# Antibody variants against a bacterial 6-carboxy-5,6,7,8-tetrahydropterin synthase

The target, 6-carboxy-5,6,7,8-tetrahydropterin synthase: MIQVTKRVEFCAAHRYANPRWSEEENRRVFGKCGNVHGHNYILEVTVEGEPSPDTGMVMDLKALKDLIIEAVVDRFDHKDLNQDVPYFKEKNPTPENLAVVIWELLEARLEGRQGHRLHRIRLHENGSFFVDYYGEHAGHAERI

The starting antibody Fv, numbered sequentially along each chain: VH: QITLKESGPTLVKPTQTLTLTCTFSGFSGSRSFRAVSWIRQPPGKALEWLASIIVIDIKGYNPSLKSRLTVTKDTSKNQVVLTMTNMDPVDTATYYCARLEAVNKDYWGQGTLVTVSS VL: DIQMTQSPSSLSTSVGDRVTITCRASQDIYTILAWYQQKPGKAPKLLIYDASRLKSGVASRFSGSGSGTDFTFTISSLQPEDVATYFCQQQDLLTSTFGQGTKLEIK

Every structure and every effect on binding described here comes from a computer prediction, not from a measurement.

Mutant 1. What happens if we swap I to Q at heavy-chain position 56, in CDR-H2? Result: predicted affinity is lower, so the starting design remains our template. Isoleucine rests against target N97 and V100 and makes a backbone hydrogen bond to target K91. Glutamine keeps only the V100 contact, and the antibody shifts. This patch probably prefers a nonpolar side chain.

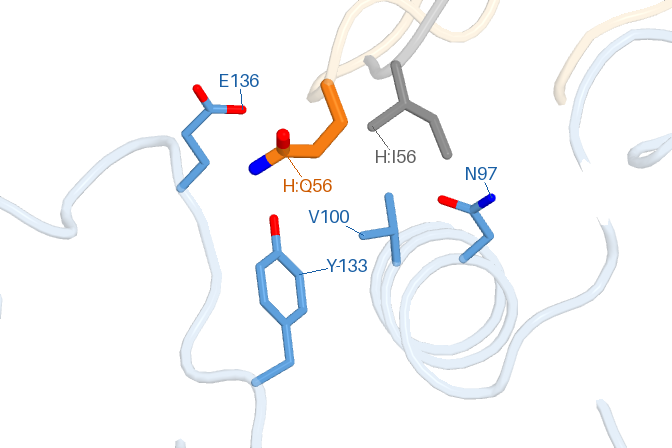
Heavy-chain I to Q at position 56 near target N97, V100, Y133 and E136, with the old side chain gray, the new one orange and target residues blue. These views use one predicted model apiece and draw its polar contacts as dashes; the text counts only contacts that most of the models share.

Mutant 2. What about two swaps in heavy-chain CDR-H1, F to Y at position 27 and S to M at position 30? Result: the pair is predicted to be harmless, but brings no gain and is set aside. Position 27 stays off the target, while M30 adds a backbone hydrogen bond to target H137. Heavy-chain S32 takes over contact with target E104 and E107 from heavy-chain R34, so gains and losses may cancel.

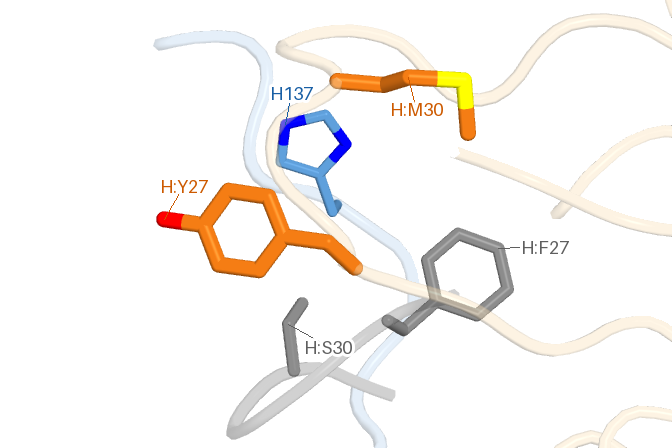
Heavy-chain F to Y at position 27 and S to M at position 30, with target H137 and the old binder overlaid on the new pose.

Mutant 3. Suppose we combine S to P at heavy-chain position 32, in CDR-H1, with Y to K at light-chain position 30, in CDR-L1? Result: the mutant scores level with the template, which stays. Proline gives up only a faint touch on target E136. Lysine loses tyrosine's hydrogen bond to target D74 but still lies against target E70, where its positive charge may compensate.

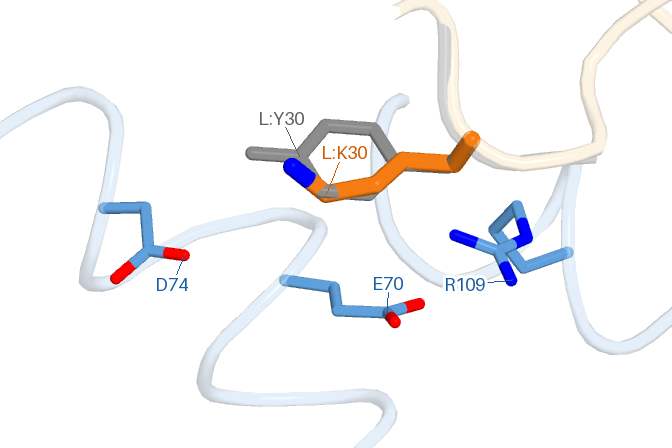
Light-chain Y to K at position 30, with target E70, D74 and R109.

Mutant 4. How does V to Y at heavy-chain position 103, in CDR-H3, fare? Result: it ranks better and becomes the template. Valine touches target A108 and E111, whereas tyrosine, in a shifted pose, lies against A108 and R109. Its broad ring plausibly covers this stretch of helix better, since a small alanine leaves room and arginine offers a long surface to lean on.

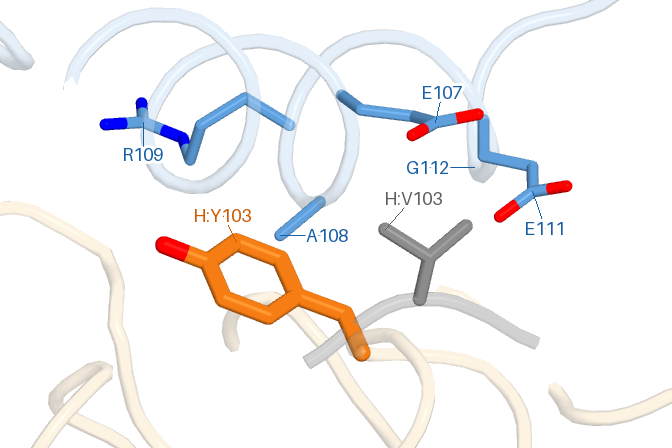
Heavy-chain V to Y at position 103, with target E107, A108, R109, E111 and G112.

Mutant 5. What would you expect from R to H at light-chain position 53, in CDR-L2? Result: the swap is predicted to be harmful, and we keep arginine. That arginine sits close to target R113, positive beside positive, and histidine replaces the apparent repulsion with a packing contact. This looks favorable, so the contacts do not explain the outcome.

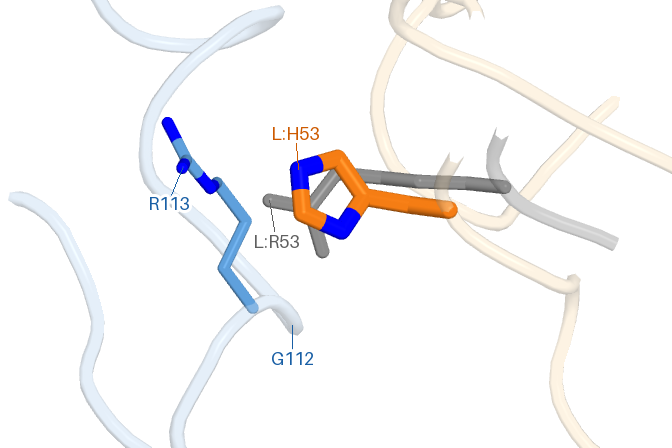
Light-chain R to H at position 53, with target G112 and R113.

Mutant 6. And D to E at heavy-chain position 57, in CDR-H2? Result: this mutant scores below the template and is dropped. Either acid merely grazes target K91. Elsewhere, heavy-chain V55 loses target V100 while heavy-chain R34 gains target E107, so any cost of the longer side chain may be indirect.

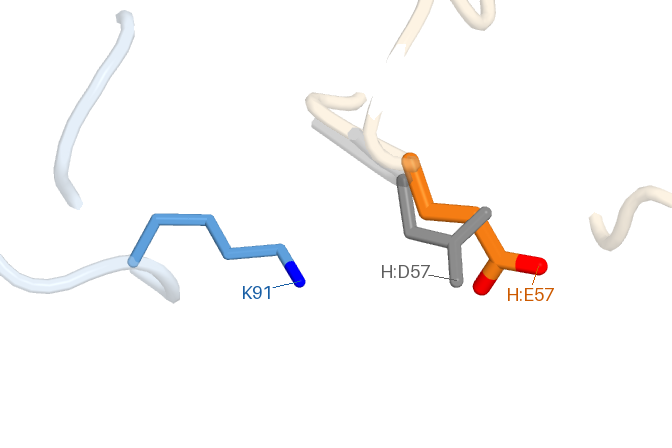
Heavy-chain D to E at position 57, with target K91.

Mutant 7. In heavy-chain CDR-H1, what follows from G to A at position 29 together with S to M at position 32? Result: the pair is expected to hurt, and the template stands. Neither position grips the target before or after. The antibody moves, bringing heavy-chain I58 onto target K91 but taking heavy-chain V55 off target V100 and E104. That lost packing may matter, though we cannot blame either swap alone.

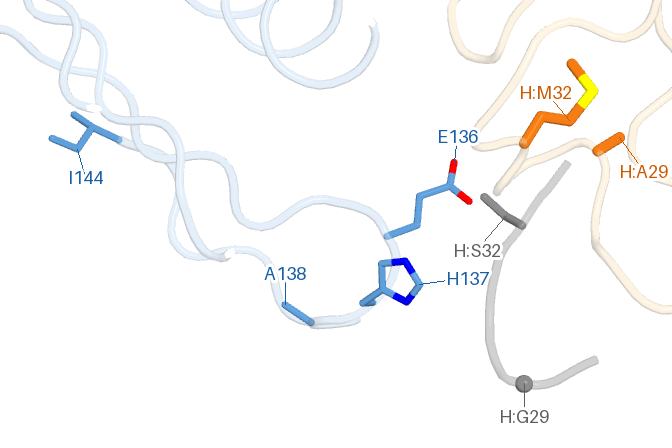
Heavy-chain G to A at position 29 and S to M at position 32, with target E136, H137, A138 and I144.

Mutant 8. What if S to P at heavy-chain position 32 comes with I to L at light-chain position 32, in CDR-L1? Result: predicted affinity is higher, and both swaps enter the template. Proline settles against target E136, which serine only brushes, and leucine keeps isoleucine's contact with target R109. Heavy-chain R34 adds packing with target E107 and A108, and heavy-chain I54 replaces light-chain L93 against target Y87. Proline may steady its loop, but neither swap is tested alone, so the credit stays with the pair.

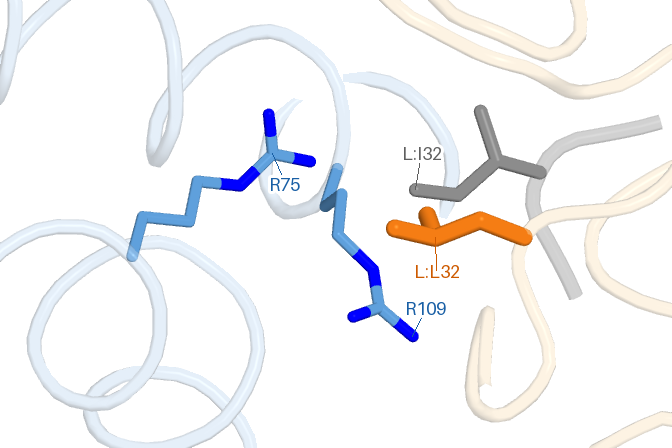
Light-chain I to L at position 32, with target R75 and R109.

Mutant 9. How does heavy-chain CDR-H3 take Y to D at position 103 plus N to H at position 104? Result: the mutant ranks worse, and neither swap is kept. Tyrosine lies across target A108 and R109, with a hydrogen bond between its backbone and that of A108. Aspartate only skims target E111. Histidine bonds to the A108 backbone and meets E111, but the pose changes. Losing the ring is a plausible cause, although the two swaps cannot be separated.

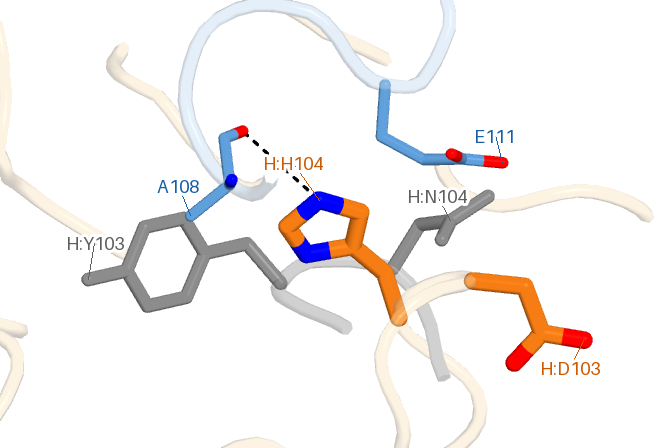
Heavy-chain Y to D at position 103 and N to H at position 104, with target A108 and E111 and the old binder overlaid on the new pose.

Mutant 10. Where does R to Y at heavy-chain position 34, in CDR-H1, leave us? Result: predicted affinity is far lower, so arginine stays. In the template it forms salt bridges with target E104, E107 and E111. The mutant cannot be placed reliably, so we cannot read its contacts. A neutral ring presumably cannot stand in for a positive charge on this acidic patch.

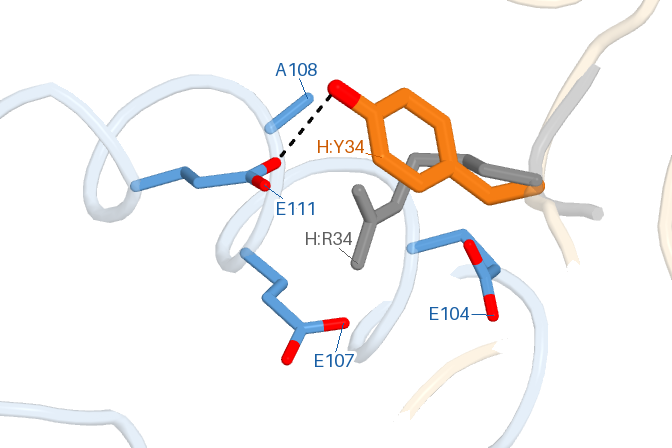
Heavy-chain R to Y at position 34, with target E104, E107, A108 and E111.

Mutant 11. What does I to Q at heavy-chain position 56 do on the present template? Result: it scores far below that template and is discarded. Isoleucine's backbone hydrogen bond to target K91 and its contact with target N97 both vanish, and glutamine finds no lasting partner as the antibody shifts. Once again, a polar amide seems ill suited here.

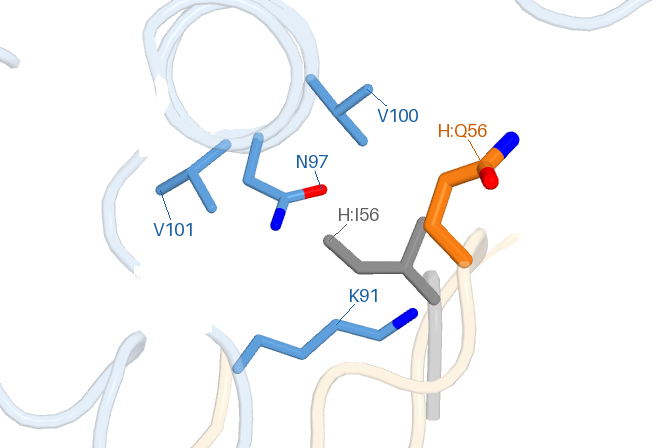
Heavy-chain I to Q at position 56, with target K91, N97, V100 and V101.

Mutant 12. And I to L at the same heavy-chain position 56? Result: the swap is predicted to be helpful and joins the template. Leucine preserves the contacts with target K91 and N97 and also reaches target V100, suggesting that its differently branched nonpolar chain fits better. The gain comes even though heavy-chain R31 and R34 lose salt bridges to target E107, and R34 also loses its bridge to target E111.

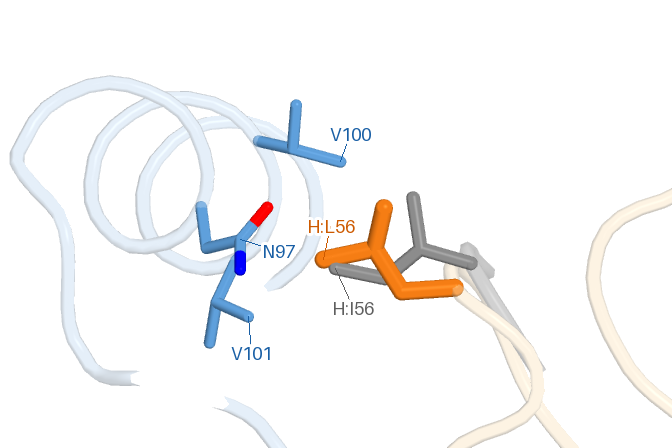
Heavy-chain I to L at position 56, with target N97, V100 and V101.

Mutant 13. What comes of D to S at heavy-chain position 57 alongside Y to R at light-chain position 30? Result: the mutant ranks far worse, leaving the template unchanged. Serine loses a faint touch on target K91. Arginine gives up tyrosine's packing against target E70 and D74 and its hydrogen bond to D74, ending up near the positive target R75. The pose shifts, and light-chain T31 and L32 let go of target R109. Repulsion may contribute, but lysine is tolerated in mutant 3, so charge alone is not the explanation, and the heavy-chain swap may share the blame.

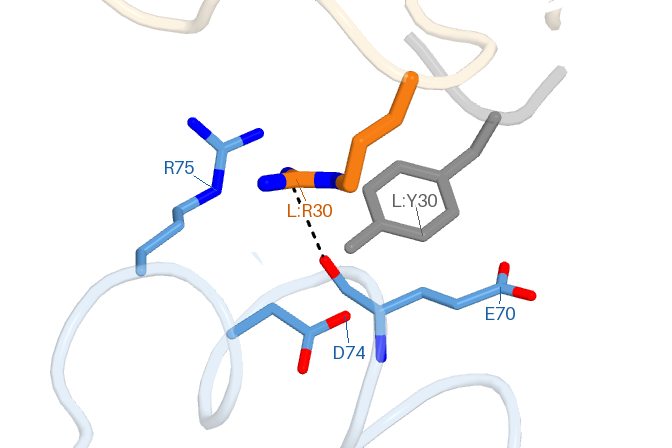
Light-chain Y to R at position 30, with target E70, D74 and R75.

Mutant 14. How about A to H at heavy-chain position 102, in CDR-H3? Result: predicted affinity is about the same, and alanine is retained. Alanine hardly reaches the target, while histidine touches target E107 and E111 and hydrogen-bonds to the latter. Light-chain D50, however, loses its salt bridge to target R113, which may offset the gain.

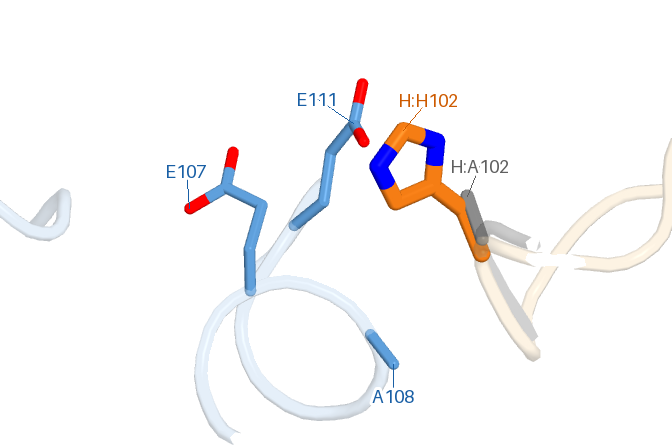
Heavy-chain A to H at position 102, with target E107, A108 and E111.

The best design overall is mutant 12, which ranks far better than the start and has a confidently predicted interface. Its heavy chain carries S to P at position 32, I to L at position 56 and V to Y at position 103, and its light chain carries I to L at position 32.

Its sequence: VH: QITLKESGPTLVKPTQTLTLTCTFSGFSGSRPFRAVSWIRQPPGKALEWLASIIVLDIKGYNPSLKSRLTVTKDTSKNQVVLTMTNMDPVDTATYYCARLEAYNKDYWGQGTLVTVSS VL: DIQMTQSPSSLSTSVGDRVTITCRASQDIYTLLAWYQQKPGKAPKLLIYDASRLKSGVASRFSGSGSGTDFTFTISSLQPEDVATYFCQQQDLLTSTFGQGTKLEIK

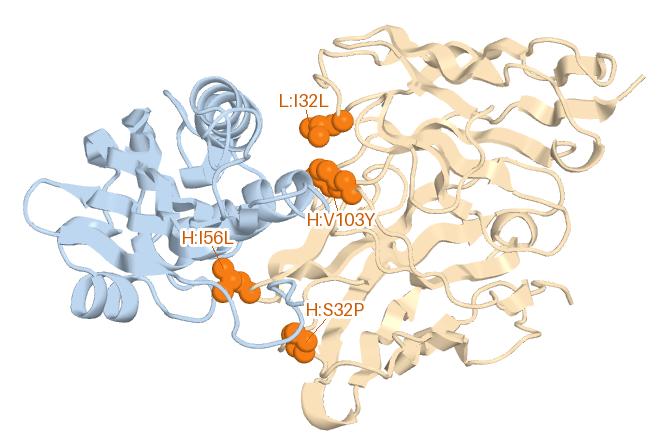
The whole final complex, with the target pale blue, the binder pale orange and side chains that differ from the start as orange spheres.

So what does this target want from a binder? The predictions most clearly favor three heavy-chain features: a positive arginine at position 34 facing target E104, a nonpolar leucine at 56 against target N97 and V100, and an aromatic tyrosine at 103 over target A108 and R109.

Around them in the model, nonpolar heavy-chain I54, V55 and I58 and light-chain L93 and L94 cover the surface around target Y87, V100 and L105. Light-chain D92 pairs with target R75, and light-chain D50 with target R109 and R113, though none of these supporting residues is varied. Light-chain Y30 meets target E70 and D74, and light-chain L32, favored together with heavy-chain P32, rests on target R109.

The predictions argue against glutamine at heavy-chain 56, tyrosine at heavy-chain 34, glutamate at heavy-chain 57 and histidine at light-chain 53, as well as the paired swaps of mutants 7, 9 and 13. They favor refining the fit around the main contacts, since an added hydrogen bond or a removed like charge does not by itself raise predicted affinity.